# Designing a nanobody against a Rap1a/Tai family immunity protein

The target is a Rap1a/Tai family immunity protein from Alphaproteobacteria.

Target sequence: MKKLALMLALAGGPAAAQMITANELYDICAQTTDVEVAECYAYATGAHEAFSDAGRLGGLDKYCPPREASNAEIPRLFGQYLRQNQNTADWGASTVIYLALLDAYPCQ

Starting nanobody, numbered sequentially rather than by an antibody scheme: QVQLQESGGGLVQPGGSLRLSCAASGDVSSILLVGWYRQSPGKQRELVATISDDGITYHVYSVKGRFTISRENAKNAWYLQMNSLKPEDTGVYYCHAFSKGLRESWGQGTQVTVSS

Backbone model:
Amino acid sequence: MKKLALMLALAGGPAAAQMITANELYDICAQTTDVEVAECYAYATGAHEAFSDAGRLGGLDKYCPPREASNAEIPRLFGQYLRQNQNTADWGASTVIYLALLDAYPCQ
Amino acid sequence: QVQLQESGGGLVQPGGSLRLSCAASGDVSSILLVGWYRQSPGKQRELVATISDDGITYHVYSVKGRFTISRENAKNAWYLQMNSLKPEDTGVYYCHAFSKGLRESWGQGTQVTVSS
Repeated sequence: MKKLALMLALAGGPAAAQMITANELYDICAQTTDVEVAECYAYATGAHEAFSDAGRLGGLDKYCPPREASNAEIPRLFGQYLRQNQNTADWGASTVIYLALLDAYPCQ
Repeated sequence: QVQLQESGGGLVQPGGSLRLSCAASGDVSSILLVGWYRQSPGKQRELVATISDDGITYHVYSVKGRFTISRENAKNAWYLQMNSLKPEDTGVYYCHAFSKGLRESWGQGTQVTVSS
């Protein structure tokens, strides 16, 4: 439960990545408490893993991160993207993470 | 906030070695990821290597095997050991820190010049 429900009791069911906006996730990620840092990481990492799997299976356009990249890169790229693309602030958080990863890690 | 200061750059012949240092001050316990970036004249700043607070390292393909990022636990310092230097490694090298709260900090850079 804690691993999938890292977003604040906002989600009452399985994988509720689409229930919070990019701006709401940003507010979580902007905190410095250990709990909120862990929530931010788990959400961003979980979204990345799901999109990476979907890309391998042909369901989404792919992005190509380095194999050994730190999981800290995902929330960093999310924050950077949202600061540069504030028109996406009310979009789903997982969607904005996906766009950030596409932007940062183009495939050849 | 985190402040970063690079040192160790210089002029070196091809095949030589340099060791860059990055010293952090301020809220150093908040640092989650440190990276070295470089910028060659007329080009965009590019990633060279990263190290996370739990010790996982990454090196871009062009430097893998020649460069090694590392951390000195007791000194709030990170290093980039650069061996087998090539003229294309010439550029300004920047230390970067990513911290809790989505904070990012950059050093002012140190020049590395590889010239015969």

Nothing here has been tested at the bench: every structure and every effect on binding is a model's prediction.

## Contacts across the three CDRs

Trial 1 combines Y58H, G101K and L102N: predicted binding deteriorates sharply versus the template, meaning the best design so far (here, the starting nanobody). In the template, the binder's Tyr58 in CDR2 rests against the target's Pro66 and Glu68. In CDR3, Gly101 skims target residues Cys29 to Thr32, and Leu102 nestles against the target's Tyr26, Cys29 and Pro75. The variant cannot be placed reliably on the target, so its contacts are unknown. Lysine may crowd a spot that suits glycine, and asparagine may be too polar for leucine's hydrophobic site, but the effects cannot be separated.

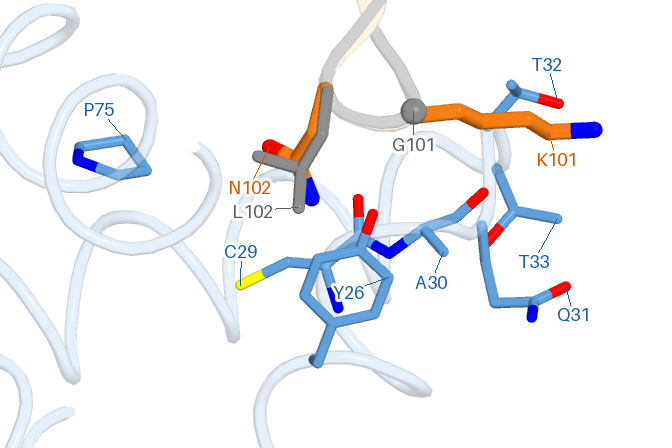
L102N and G101K near the target's Tyr26, Cys29, Thr32 and Pro75, with the variant overlaid on the template's pose (old side chains gray, new ones orange, target residues blue). The close-ups each come from a single predicted structure, whose polar contacts are dashed; some don't hold up in repeat predictions, and the text doesn't count them.

Following L33K in trial 2, the target is predicted to be bound far worse than by the template. The binder's Leu33, in CDR1, lies against the target's Glu73, so a lysine might seem to offer a salt bridge. Yet the model finds no dependable binding arrangement. Perhaps the charged tip cannot reach a good geometry and is costly to strip of water. An opposite charge nearby does not guarantee a useful pairing.

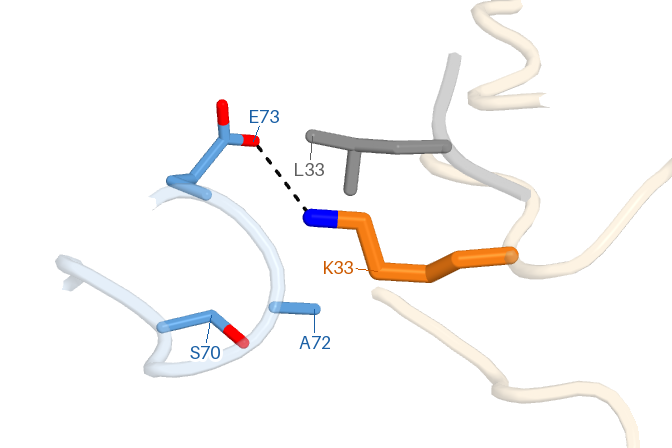
L33K beside the target's Ser70, Ala72 and Glu73.

After L32V in trial 3, the binder is expected to show a gain in affinity over the template. Its Leu32 presses on the target's Tyr41, whereas the shorter valine only grazes Tyr41 and Ala72. Lighter contact does not itself explain a gain, though a compact hydrophobic side chain may let CDR1 settle more comfortably. L32V enters the template.

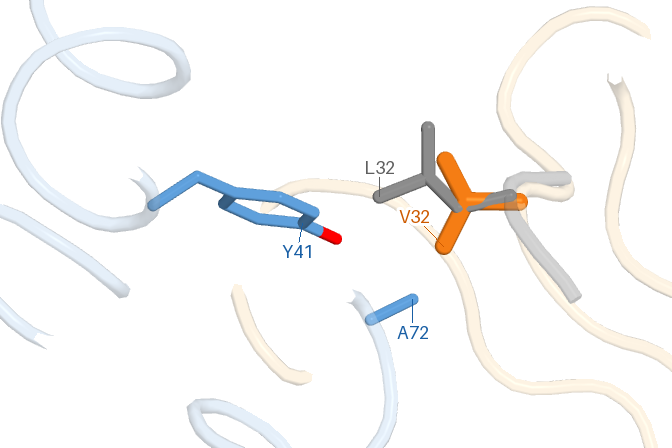
L32V next to the target's Tyr41 and Ala72.

## The target surface from Pro66 to Glu73

Trial 4 brings L33Q, Y58R and R103I: modelled binding deteriorates versus the template. Where the binder's Leu33 simply leans on the target's Glu73, glutamine hydrogen-bonds to both Ser70 and Glu73. The binder's Phe98 also gains contact with the target's Ala72. However, Arg58 only brushes the target's Glu68, giving up tyrosine's snug fit there and on Pro66, and the binder's Lys64 loses a salt bridge to Glu68. Ile103 drops arginine's faint contact with the target's Thr32. The losses around Glu68 may outweigh the new hydrogen bonds, and the template stays as it is.

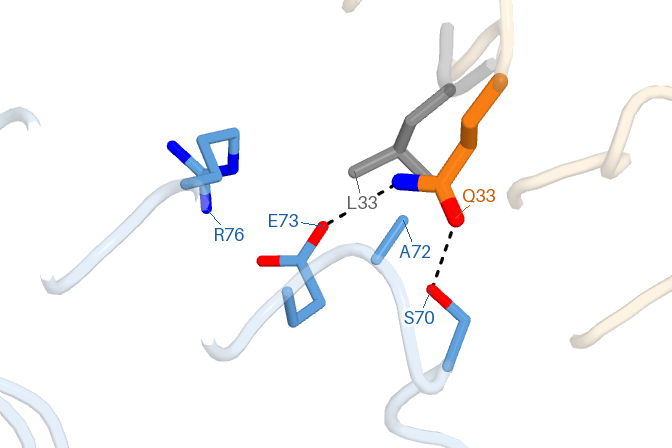
L33Q among the target's Ser70, Ala72, Glu73 and Arg76.

Following T57R, Y58F and R103G in trial 5, the target is expected to be bound much less well than by the template. Beforehand, the binder's Thr57 and Arg103 make only glancing contact with the target's Glu68 and Thr32, respectively, while Tyr58 covers Pro66 and Glu68. No trustworthy complex emerges for the variant. Phenylalanine removes a hydroxyl, arginine adds bulk and charge, and glycine may loosen CDR3; any of these could contribute.

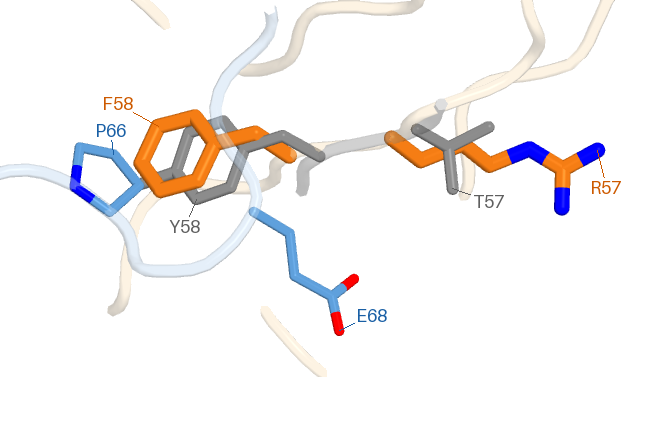
Y58F and T57R near the target's Pro66 and Glu68.

After V32L, L33Q and R103P in trial 6, the binder shows a large predicted loss in affinity relative to the template. The mutations replace the binder's Val32 beside the target's Tyr41 and Ala72, Leu33 on Glu73, and Arg103 near Thr32. Their new contacts cannot be read because the placement is uncertain. V32L undoes an earlier gain, and proline, which restricts the backbone and cannot donate a backbone hydrogen bond, may distort CDR3 right beside Leu102.

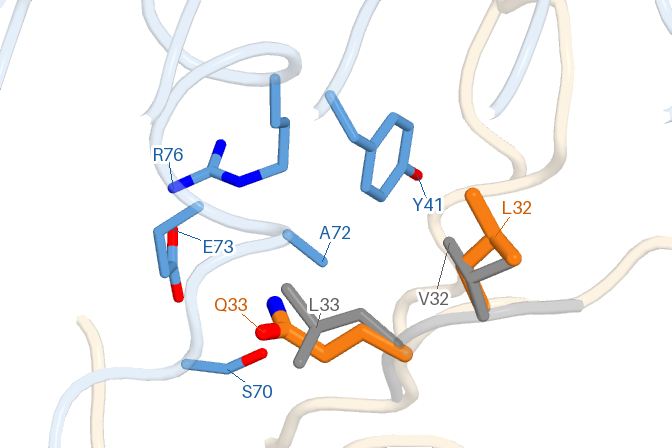
L33Q and V32L near the target's Tyr41, Ser70 and Glu73, with the variant superimposed on the template's pose.

Trial 7 makes S52F, Y58D and L102Q: computed binding falls steeply versus the template. The binder's small Ser52, just within reach of the target's Ser70, becomes a bulky ring. Tyr58 becomes an acid that could be repelled by the target's Glu68, and Leu102 becomes polar at the target's Tyr26, Cys29 and Pro75. Each is a plausible liability, but with no credible bound structure, none can be singled out.

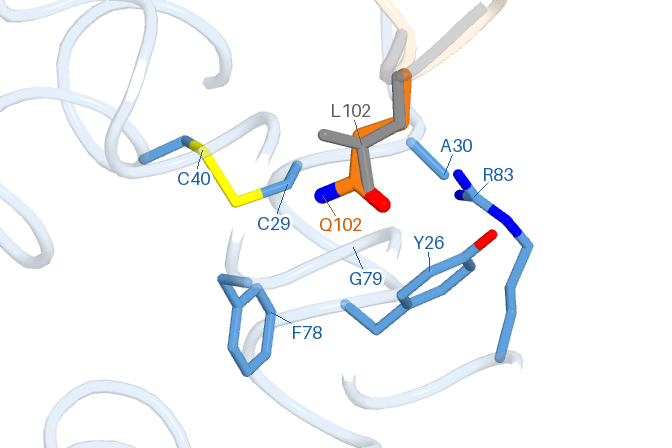
L102Q near the target's Tyr26, Cys29 and Phe78, with the variant overlaid on the template's pose.

Following L33Q, T50L and Y58R in trial 8, the target is predicted to be bound better than by the template. The binder's Gln33 keeps leucine's close contact with the target's Glu73, adds Ala72, and hydrogen-bonds to Ser70 and Glu73. A neutral amide can both donate and accept hydrogen bonds without burying a charge. Leu50 sits firmly against Glu73, which threonine scarcely reaches; even a glutamate offers a nonpolar stem to lean on. Arg58 retains tyrosine's contact with the target's Pro66, though not with Glu68, and the binder's Phe98 gains contact with Ala72.

Trial 4 shares L33Q and Y58R, so the different result points to adding T50L, leaving out R103I, or both. All three of this trial's mutations join the template.

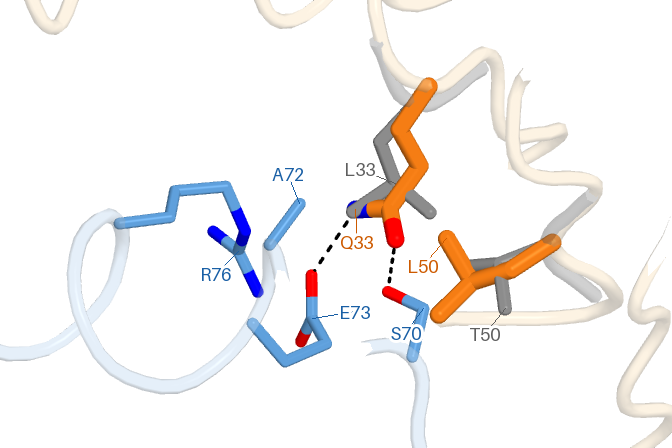
L33Q and T50L with the target's Ser70, Ala72, Glu73 and Arg76.

## CDR3 and the target helices

After L50D, F98V and R103T in trial 9, the binder is expected to show a large loss in affinity relative to the template. Aspartate replaces the binder's Leu50 against the target's Glu73, potentially bringing like charges together. Valine replaces Phe98, whose broad ring lies on the target's Ala72 and Arg76, and may leave a gap. Threonine replaces the peripheral Arg103. The model cannot settle on a complex, so these explanations remain untested individually.

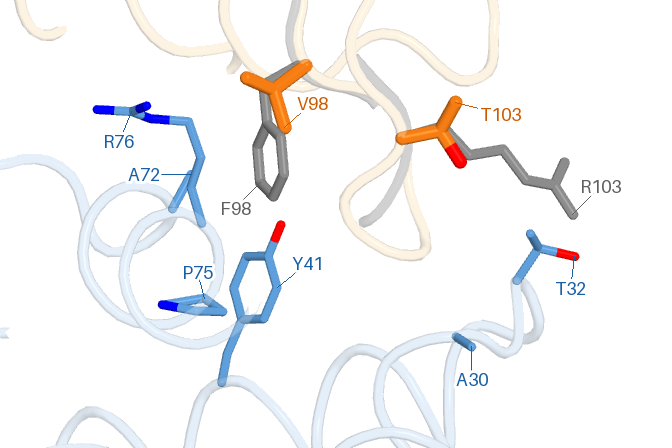
F98V and R103T near the target's Thr32, Ala72 and Arg76, with the variant superimposed on the template's pose.

Trial 10 makes L102R alone: predicted binding deteriorates severely versus the template. The binder's Leu102 fits against an aromatic ring, a sulfur-bearing side chain and a proline ring, the target's Tyr26, Cys29 and Pro75. With arginine, no convincing binding mode remains. This single mutation shows that the position is sensitive, probably because a long, charged side chain suits neither the shape nor the nonpolar character of the site.

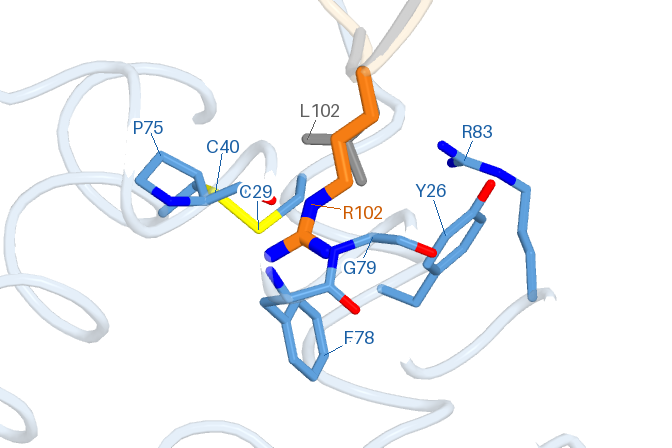
L102R near the target's Tyr26, Cys29, Pro75 and Arg83, with the variant overlaid on the template's pose.

Following T57P, R58Y and L102F in trial 11, the target is expected to be bound far worse than by the template. The binder gives up Thr57 at the fringe of the target's Glu68, Arg58 on Pro66, and Leu102 on Tyr26, Cys29 and Pro75. What replaces those contacts is unresolved. Phenylalanine is hydrophobic but larger and flatter than leucine, so shape may matter at position 102, although the CDR2 mutations could also be responsible.

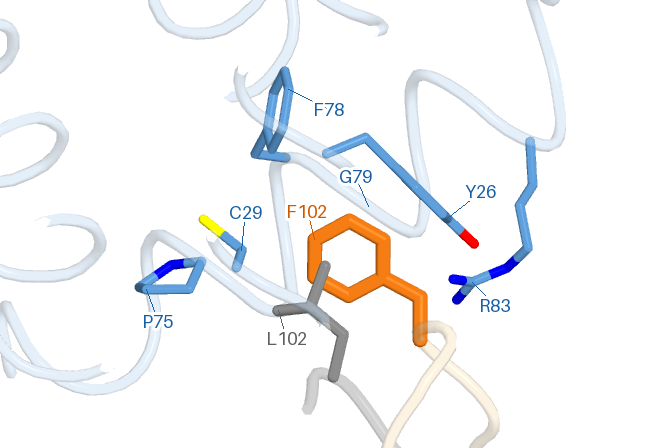
L102F among the target's Tyr26, Cys29, Pro75 and Phe78.

## The rim of the interface

After S30I in trial 12, the binder shows predicted parity in affinity with the template. Neither serine nor isoleucine at this CDR1 position keeps a lasting contact with the target, so the added hydrophobic surface apparently has no partner. The template keeps Ser30.

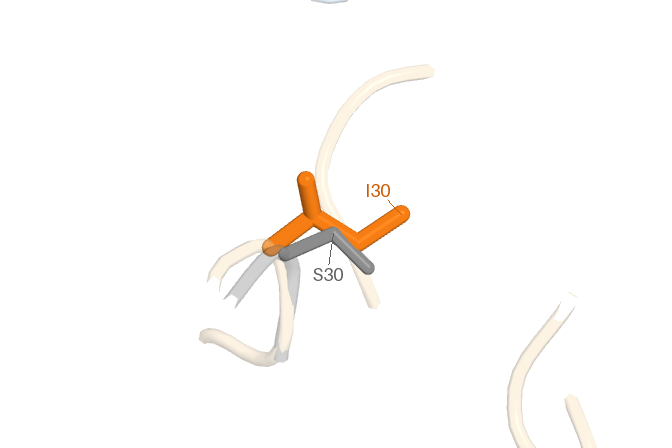
S30I, with no target residue close enough to be drawn.

Trial 13 tests R103I alone: modelled binding holds steady versus the template. The binder's Arg103 brushes the target's Thr32, and isoleucine lets that contact go at no evident cost. The mutation is not kept, but it helps in reading trial 4. If R103I is equally harmless there, T50L is the likelier reason that trial 8 fares better.

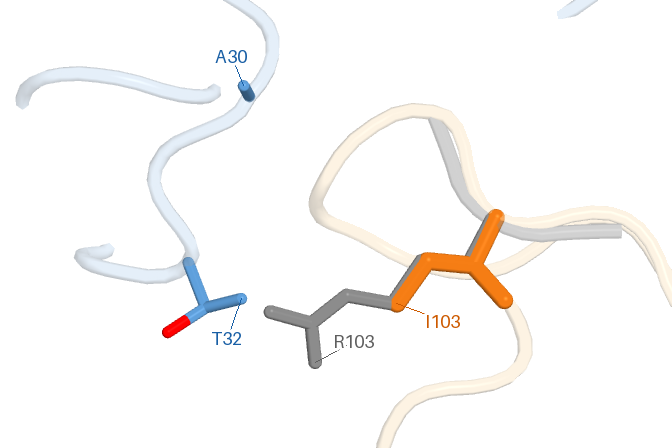
R103I near the target's Ala30 and Thr32.

Following S52A in trial 14, the target is predicted to be bound about as well as by the template. Alanine, like the binder's Ser52, makes only slight contact with the target's Ser70, suggesting that the hydroxyl contributes little. The binder's Gln33 loses its contact with the target's Ala72 without an apparent penalty. Ser52 stays.

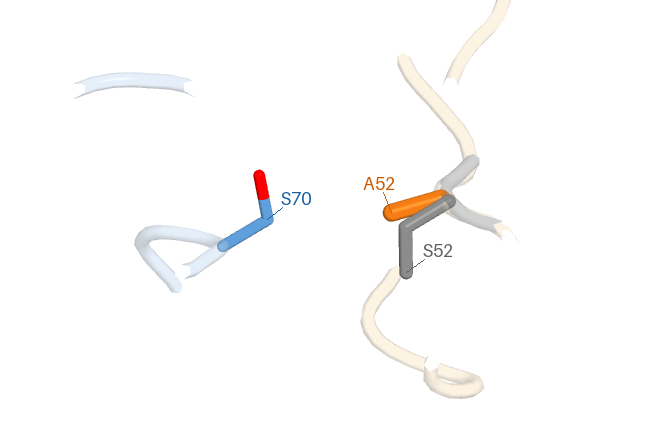
S52A beside the target's Ser70.

After V28I, S30I and T57P in trial 15, the binder is expected to show a gain in affinity over the template. Binder positions 28 and 30 have no persistent target contact before or after, and Pro57 loses threonine's light touch on the target's Glu68. The changes appear elsewhere. The binder's Val32 now sits firmly on the target's Tyr41, Arg58 moves from Pro66 to Ser70, and framework residue Val60 meets Glu68, while Gln33 lies less closely against Glu73.

The effect therefore seems indirect, perhaps through proline stiffening CDR2 or isoleucine reshaping CDR1. S30I alone makes no difference in trial 12, but individual credit cannot be assigned here. All three mutations pass into the template.

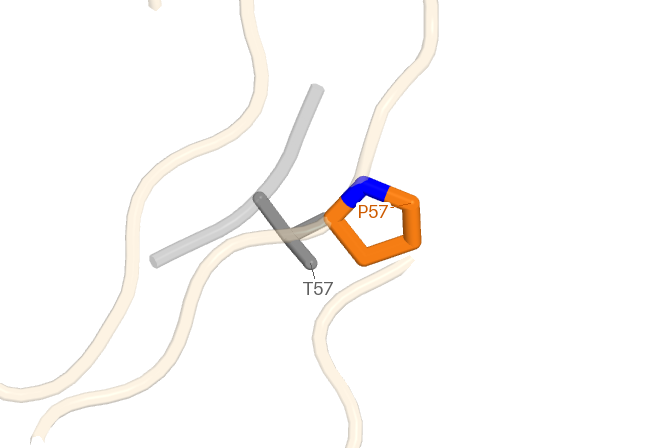
T57P, with no target residue near enough to be shown.

Trial 16 combines L50K, L102D and R103F: predicted binding drops sharply versus the template. Charges replace the binder's Leu50, on the target's Glu73, and Leu102, on Tyr26, Cys29 and Pro75. A ring replaces Arg103, which skims the target's Ala30 and Thr32. The variant has no reliable placement. Aspartate in the hydrophobic site is a natural suspect given trial 10, but the other mutations may contribute.

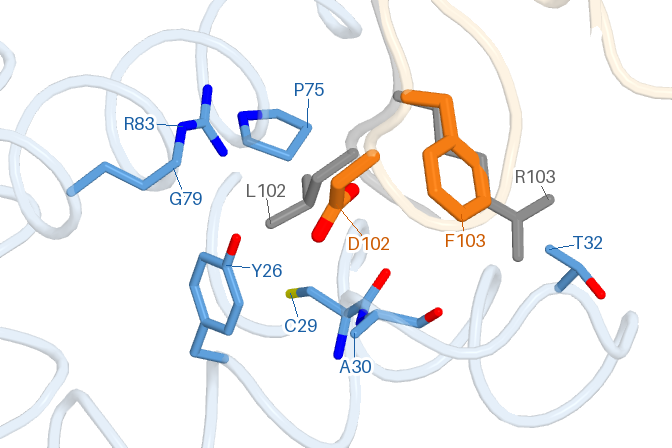
L102D and R103F near the target's Tyr26, Cys29, Thr32 and Pro75, with the variant superimposed on the template's pose.

## The whole interface

The best design overall comes from trial 15 and carries V28I, S30I, L32V, L33Q, T50L, T57P and Y58R. It is predicted to bind far better than the starting nanobody, and its interface is modelled with confidence.

Final sequence: QVQLQESGGGLVQPGGSLRLSCAASGDISIIVQVGWYRQSPGKQRELVALISDDGIPRHVYSVKGRFTISRENAKNAWYLQMNSLKPEDTGVYYCHAFSKGLRESWGQGTQVTVSS

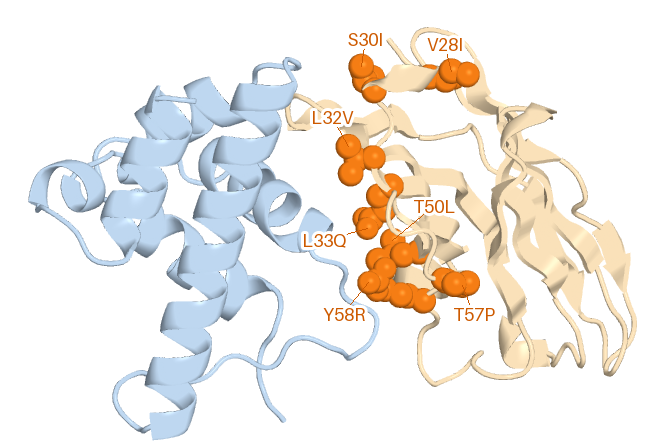
The final complex, with the target pale blue, the binder pale orange and side chains that differ from the start as orange spheres.

The predictions favor keeping the binder's CDR3 contacts intact. Leu102 fits the target's Tyr26, Cys29 and Pro75, and every variant replacing it fares far worse, though only arginine is tested alone. Phe98 supplies a broad ring against the target's Ala72, Pro75 and Arg76. The binder's Lys100 rests on the target's Thr32 and Val37 and forms a salt bridge with Asp34, while its Glu104 pairs with the target's Arg76 and Arg83. These two charged binder residues are never mutated, so their importance is inferred from structure alone.

In CDR1 and CDR2, the predictions favor a compact Val32 against the target's Tyr41, a neutral Gln33 hydrogen-bonding to Ser70 and Glu73, and a hydrophobic Leu50 against Glu73. The binder's Arg58 and Val60 cover the target's Glu68, with Arg58 also reaching Ser70. Pro57 and Ile28 belong to a favorable combination, whereas binder positions 30, 52 and 103 tolerate isoleucine, alanine and isoleucine, respectively, with no predicted gain on their own.

The clearest mutations to avoid are lysine at binder position 33 and arginine at 102. On weaker evidence from combined mutations, the predictions also disfavor other replacements at 102, a charge of either sign at 50, a smaller side chain at 98, lysine at 101, and proline or glycine at 103.